# Single replacements in a nanobody against a Myxococcia Hpt domain-containing protein

The target, an Hpt domain-containing protein from Myxococcia: MSERKPPIRSTQEDVPDLVQAIDRFVIGLAERIDAIQDAELQASLAELGRLAGALAGDADRLGYPGLALVARNAVSASTDGKRDAVQDAVVELTEIAQRVRQGHRGAA

The starting nanobody (both chains are numbered sequentially): QVQLVESGGGLVQPRGSLRLSCAASGFSSSGYAMSWYRQAPGKEREMVSTIGGFLGTTNYSDSVKGRFTISRDNAKNTVYLHMNSLKPEDTAVYYCNARASGLRPWGQGTQVTVSS

This is the structural model for those sequences.
Amino acid sequence: MSERKPPIRSTQEDVPDLVQAIDRFVIGLAERIDAIQDAELQASLAELGRLAGALAGDADRLGYPGLALVARNAVSASTDGKRDAVQDAVVELTEIAQRVRQGHRGAA
Amino acid sequence: QVQLVESGGGLVQPRGSLRLSCAASGFSSSGYAMSWYRQAPGKEREMVSTIGGFLGTTNYSDSVKGRFTISRDNAKNTVYLHMNSLKPEDTAVYYCNARASGLRPWGQGTQVTVSS
């Protein structure tokens, strides 16, 4: 069953001082998610936790609380060593990242 | 209906080449990490190669590094494994896998046999 969820916009998108930081964050998101996907596939759980933790912090600061939550879930799963939970969290991160990128259209 | 279909396997001589295909249907594979695994008789399924969902960052197991190349064509919704310098040790059923929500689809696989 195909599920299409709405784009996600930053809760801080109307804060002028944050516009450039949000833009850079969204543009860089593809590279960060690819790295997290790779860490999961290579079973590099410590690296995954480090990458997801950094992502969670940036997402919180830049107004992406849903992304931050899922990133923190990935950190917890990696710390617990539960491979199925890590895989599920990375899939959810992937799908939320797609929605974030869709929500940030037109950024210069 | 999420589906992955592997193809392109066959019988090949040592040092030969093959290209495997993993065609996705029922979902867009763009954004999802994709991987090739293989399983030889009497062995567990092992990871061969991966490609990242957004930028296509690639990784390879040590046993195939330098000989195999993974690639994706989003327009065809397909991932490839180009296998060169094949060895008898590469004989296996090859499977592709997508890290997609709700299901972890496995196809039927495609047999690669490298004659000795």

All structures and outcomes here are computed predictions; none has been measured.

## Round 1: T57K

Problem: Binder T57, in CDR2, hydrogen-bonds through the backbone to target D34. How does lysine compare?

Solution: T57K scores above the start and becomes the best design so far. K57 makes no lasting contact, while binder A33 gains a backbone bond to target Q37. The lysine's positive charge may suit the acidic surface around target D34 and D38.

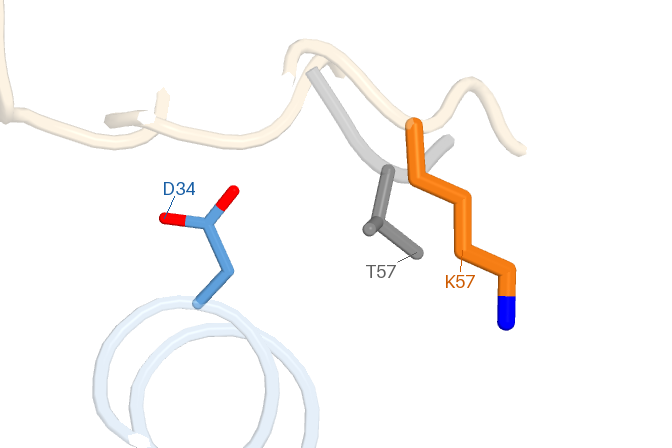
T57K near target D34, with the old side chain gray, the new one orange and target residues blue. Only one of the repeated predictions is pictured each time, with dashes for its possible hydrogen bonds; the text counts only contacts that most of the models share.

## Round 2: F27V

Problem: Binder F27, in CDR1, has no persistent contact with the target. What does valine do here?

Solution: Computed binding goes down sharply. V27 also stays clear of the target, but binder G53 loses its backbone bond to target Q37. The ring may support the shape of the binding loops from within, so F27 stays.

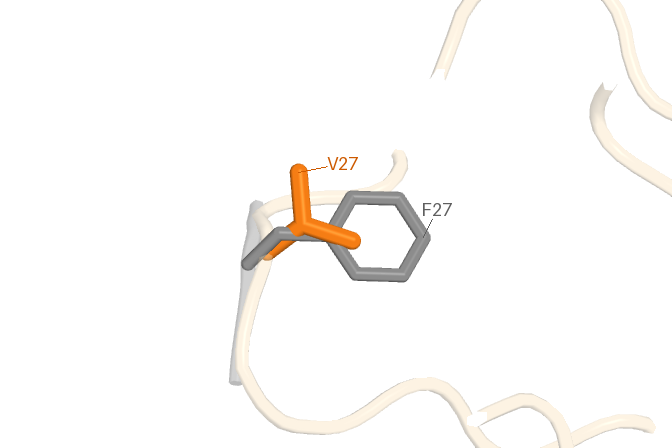
F27V, with the old binder overlaid on the new pose and no target residue near enough to draw.

## Round 3: F54M

Problem: Binder F54, in CDR2, rests against target A30, I33, D34, T94, A97, Q98 and R101, with a backbone bond to D34. How does methionine fare?

Solution: F54M is predicted to be very damaging and is dropped. M54 keeps the backbone bond and much of the packing but loses target T94 and R101. A flexible chain probably fills this patch less well than a broad ring.

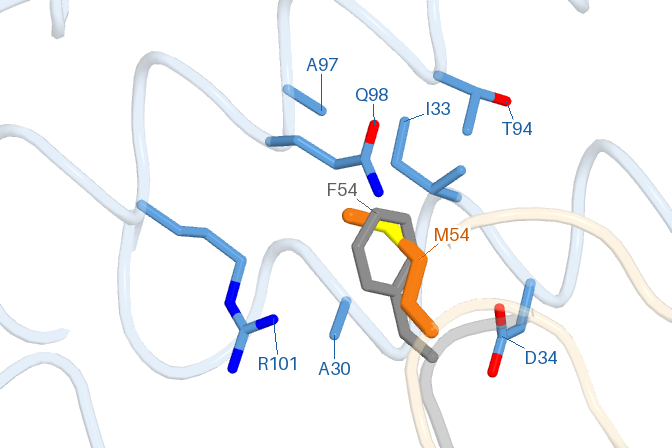
F54M among target A30, I33, D34, T94, A97, Q98 and R101.

## Round 4: F54I

Problem: Binder F54 still spans the patch from target A30 and I33 to Q98 and R101. What happens with the branched side chain of isoleucine?

Solution: F54I scores far below the best design so far and is discarded. I54 touches only target A30 and loses the backbone bond to D34. In this version of the loop, the shorter side chain seems to seat poorly.

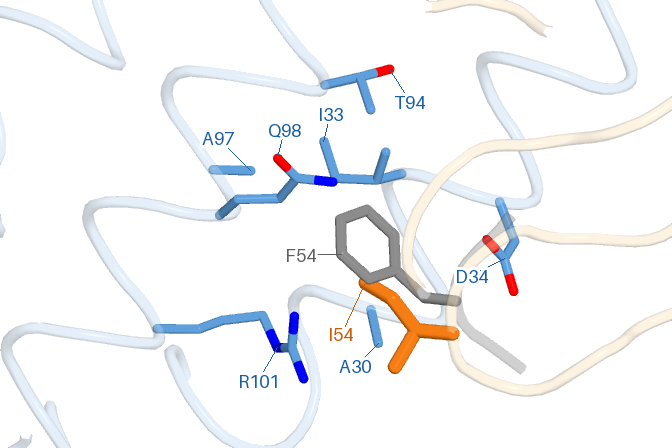
F54I with target A30, I33, D34, T94, A97, Q98 and R101.

## Round 5: S101G

Problem: Binder S101, in CDR3, only grazes target V91 and E95. What follows from removing its side chain?

Solution: S101G is predicted to be harmful, so serine stays. G101 grazes the same residues, leaving the result largely unexplained by its contacts. Glycine may loosen the loop, and it lacks the hydroxyl that could bond to target E95.

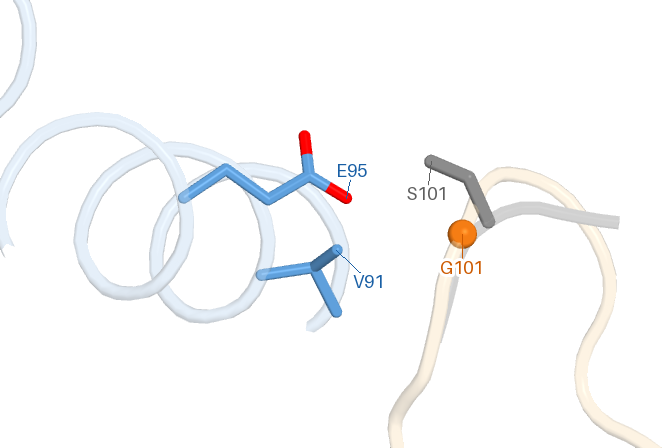
S101G beside target V91 and E95.

## Round 6: G52T

Problem: Binder G52, in CDR2, makes only glancing contact with target D34. What is the effect of threonine?

Solution: Computed binding goes up, and G52T joins T57K in the best design so far. T52 hydrogen-bonds to target D34 and lies against D34 and D38. Binder A33 now reaches target L41 and binder K57 reaches D38, although A33 and G53 each lose a backbone bond. Threonine appears to fill a gap while offering a hydroxyl to the aspartate.

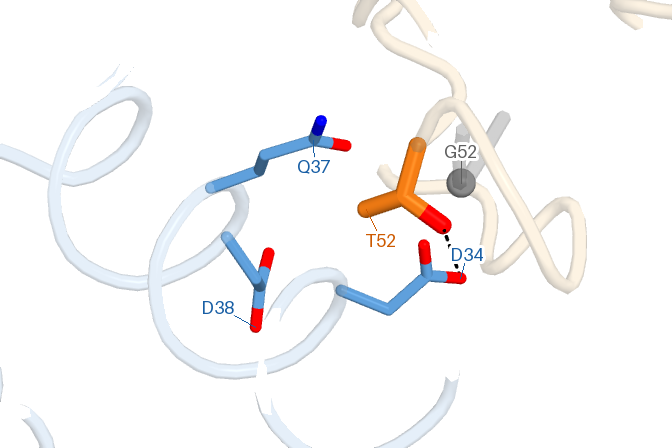
G52T with target D34, Q37 and D38.

## Round 7: F54I

Problem: With T52 in place, binder F54 contacts target A30, I33, T94, Q98 and R101 and bonds through the backbone to D34. How does isoleucine fare in this setting?

Solution: This time F54I is predicted to be tolerated, scoring about the same, and is not adopted. I54 touches target A30 and I33 and keeps the D34 bond. Only T52 distinguishes this design from that of round 4, so it may steady the loop enough to make the ring less critical.

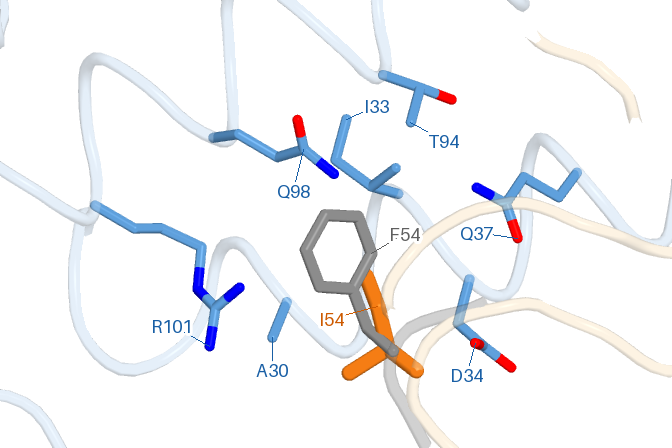
F54I with target A30, I33, D34, Q37, T94, Q98 and R101.

## Round 8: G53H

Problem: Binder G53, in CDR2, forms a backbone hydrogen bond with target Q37. What does histidine change?

Solution: G53H underperforms in silico and is set aside. H53 keeps the bond, but binder G31 loses its own bond to Q37, and binder Y32 loses its packing with target T94 and its bond to E95. The added bulk probably disturbs neighboring CDR1.

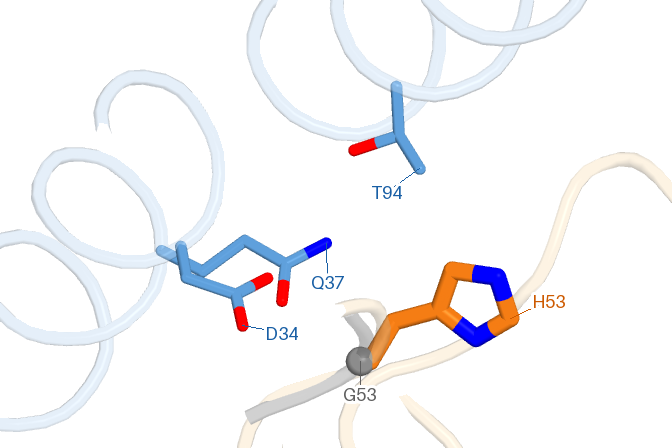
G53H near target D34, Q37 and T94.

## Round 9: N59F

Problem: Binder N59, in CDR2, hydrogen-bonds to target D38. How does phenylalanine compare?

Solution: Computed binding goes down steeply, so N59 remains. F59 leans against target D38 without bonding to it, and binder T52 loses contact with D38 too. Covering a carboxylate with a nonpolar ring while removing its polar partner is probably costly.

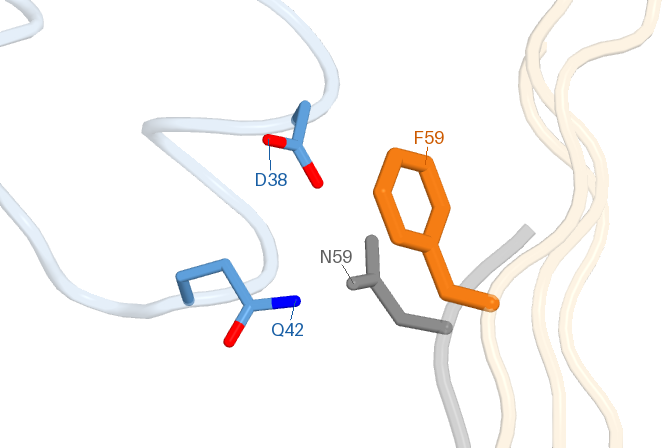
N59F beside target D38 and Q42.

## Round 10: G53I

Problem: The backbone of binder G53 bonds to target Q37. What is the result of placing isoleucine here?

Solution: G53I is predicted to be very harmful and is not kept. I53 has no stable contact, and binder S30, G31 and Y32 lose their bonds to target Q98, Q37 and E95, respectively. Y32 turns up against target Q37 and E40, suggesting that the branched side chain forces a rearrangement.

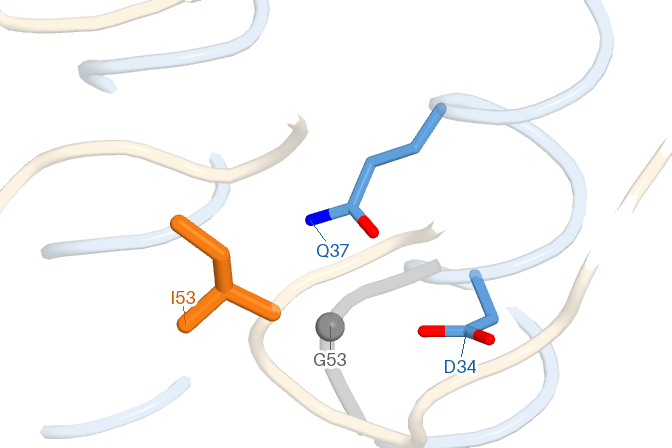
G53I near target D34 and Q37.

## Round 11: T52S

Problem: Binder T52 hydrogen-bonds to target D34 and sits against D34 and D38. What happens with serine, which has the hydroxyl but no methyl group?

Solution: T52S scores below the best design so far, and threonine stays. S52 retains the D34 bond but loses D38, and binder A33 parts from target L41. The methyl group therefore seems to contribute to the fit.

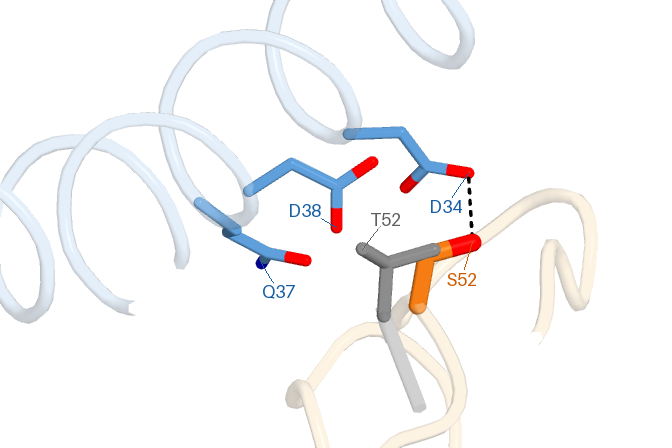
T52S with target D34, Q37 and D38.

## Round 12: G31N

Problem: Binder G31, in CDR1, makes a backbone bond to target Q37. What does asparagine do?

Solution: G31N is predicted to be harmless, but brings no clear gain and is not carried forward. N31 keeps the Q37 bond and adds one to target Q98, while binder S30 loses its bond to Q98. The exchange plausibly cancels out.

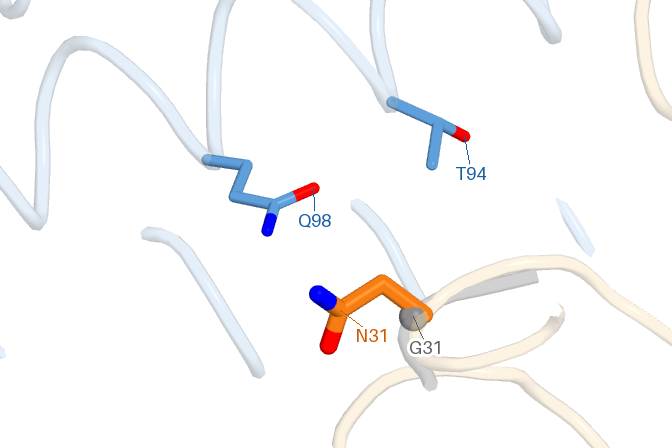
G31N near target T94 and Q98.

## Round 13: G53V

Problem: Binder G53 still holds target Q37 through a backbone bond. How does valine, a little smaller than isoleucine, fare?

Solution: G53V underperforms badly in silico, so glycine remains. V53 makes no lasting contact, the backbone bonds of binder S30 and G31 vanish, and binder Y32 leaves target T94 for Q37, E40 and V90. The position apparently lacks room for a side chain, or needs a backbone shape that favors glycine.

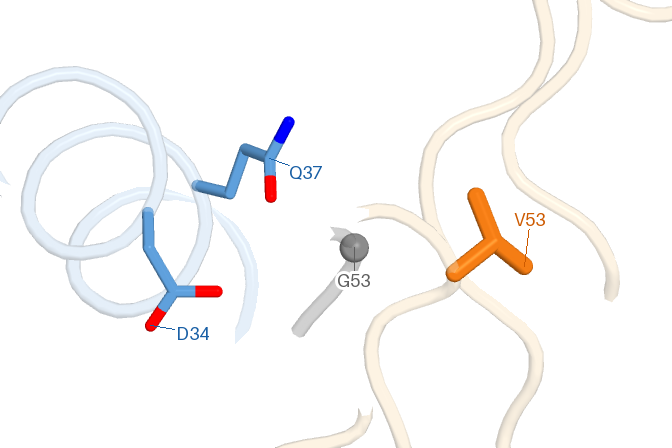
G53V near target D34 and Q37.

## Round 14: L103G

Problem: Binder L103, in CDR3, has no sustained contact with the target. What is the effect of glycine?

Solution: L103G is predicted to be advantageous and enters the best design so far. G103 does not engage the target either, but neighboring binder R104 gains a salt bridge to target D84, plus a hydrogen bond and packing with Q87. Glycine may let CDR3 settle into a better shape, though the new contacts need not be the cause of the gain.

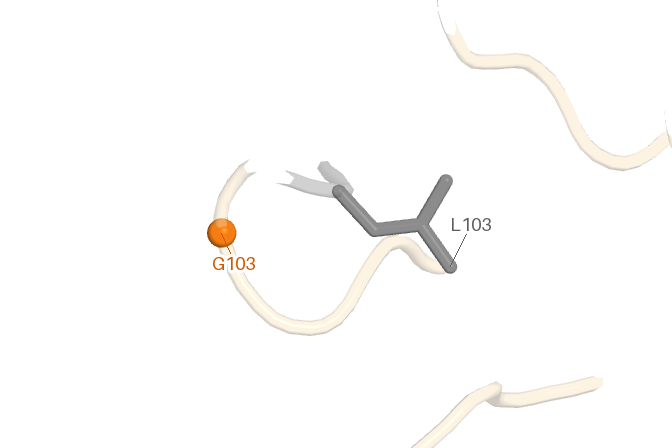
L103G, with the old binder overlaid on the new pose and no target residue near enough to draw.

## Round 15: R104N

Problem: Binder R104, in CDR3, forms salt bridges with target D84 and D88, hydrogen-bonds to Q87 and lies against Q87 and V91. How does asparagine compare?

Solution: Computed binding is essentially unchanged, and R104 is retained. N104 keeps only the Q87 hydrogen bond. The salt bridges seem to add little, perhaps because water competes for them, which suggests that they do not account for the benefit of L103G.

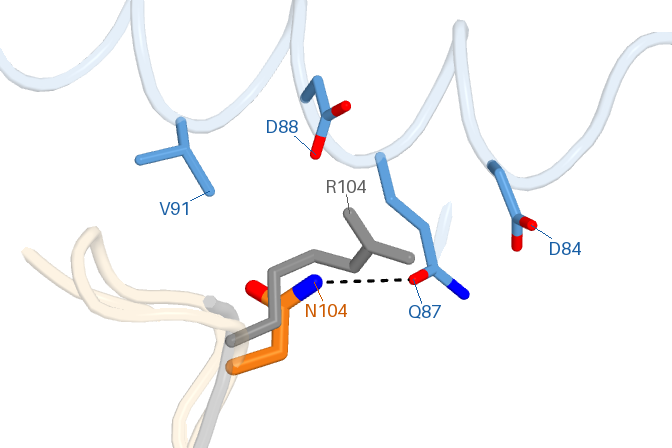
R104N with target D84, Q87, D88 and V91.

## Round 16: S35R

Problem: Binder S35, in CDR1, just brushes target L41. What follows from installing arginine?

Solution: S35R scores below the best design so far and is dropped. R35 forms a salt bridge with target E40 and contacts L41, but binder R99 gives up both of those partners and shifts toward target D84, Q87 and D88. The new arginine seems to displace one that was already well placed.

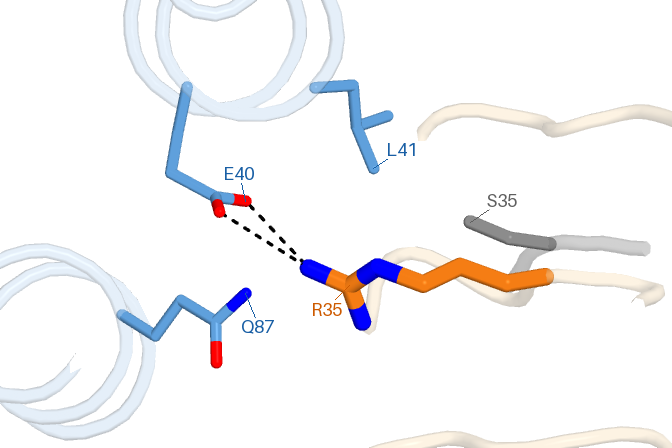
S35R with target E40, L41 and Q87.

## Round 17: A33N

Problem: Binder A33, in CDR1, nestles against target Q37 and L41. What does asparagine change?

Solution: A33N is predicted to be highly damaging, so alanine stays. N33 touches target Q37 but loses L41, and binder K57 loses its salt bridge and packing with target D38. A larger, polar group probably fits poorly in this snug spot beside a leucine.

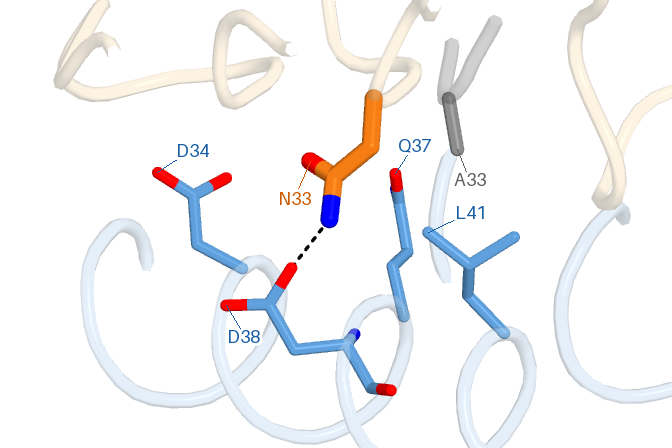
A33N with target D34, Q37, D38 and L41.

## Round 18: K57R

Problem: Binder K57 now lies against target D38 and forms a salt bridge with it. How does arginine fare?

Solution: K57R scores level with the best design so far, and lysine is kept. R57 preserves the D38 salt bridge and rests against target D34 and A35. Positive charge likely matters more here than the shape of the group carrying it.

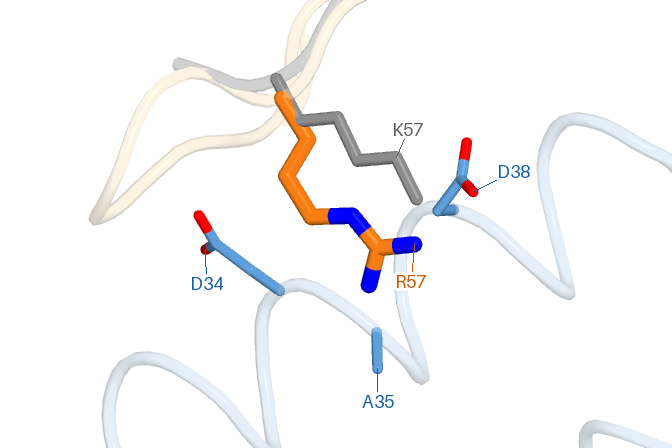
K57R with target D34, A35 and D38.

## The final design and what the target wants

The best design overall carries G52T/T57K/L103G. It scores far above the start, and its interface is predicted with confidence.

Its sequence: QVQLVESGGGLVQPRGSLRLSCAASGFSSSGYAMSWYRQAPGKEREMVSTITGFLGKTNYSDSVKGRFTISRDNAKNTVYLHMNSLKPEDTAVYYCNARASGGRPWGQGTQVTVSS

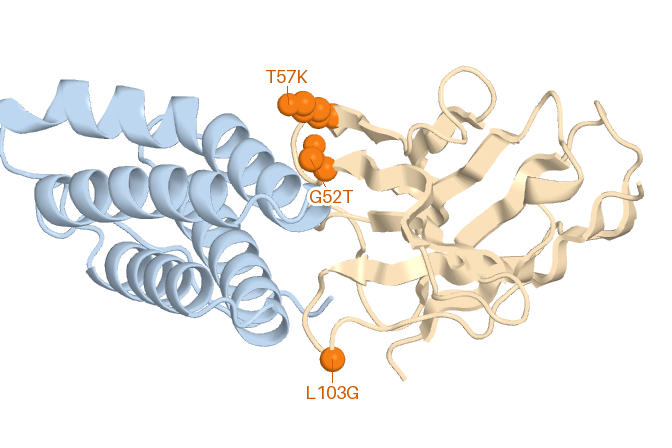
The final complex, with the target pale blue, the binder pale orange and the side chains that differ from the start as orange spheres.

The predictions favor a binder that meets the helical, acidic stretch at target D34 and D38 with polar and positive groups: threonine at binder position 52, lysine or arginine at 57, and a hydrogen-bonding side chain such as asparagine at 59. The patch formed by target A30, I33, T94, Q98 and R101 suits phenylalanine at binder position 54, with isoleucine tolerated only once T52 is present.

Around target Q37 and L41, the predictions favor small residues, namely binder G53, A33 and S35, with binder R99 left to pair with target E40. Binder Y32 and S101 supply hydrogen bonds to target E95. Away from direct contact, phenylalanine is preferred at binder position 27 and glycine at 103, probably for loop shape. Positions 31 and 104 both accept asparagine.

The changes to avoid, by these predictions, are added bulk at binder positions 33, 35 and 53, a nonpolar ring against target D38, and trimming binder F27, T52 or S101. An extra salt bridge does not by itself raise computed binding, particularly when it displaces an existing one.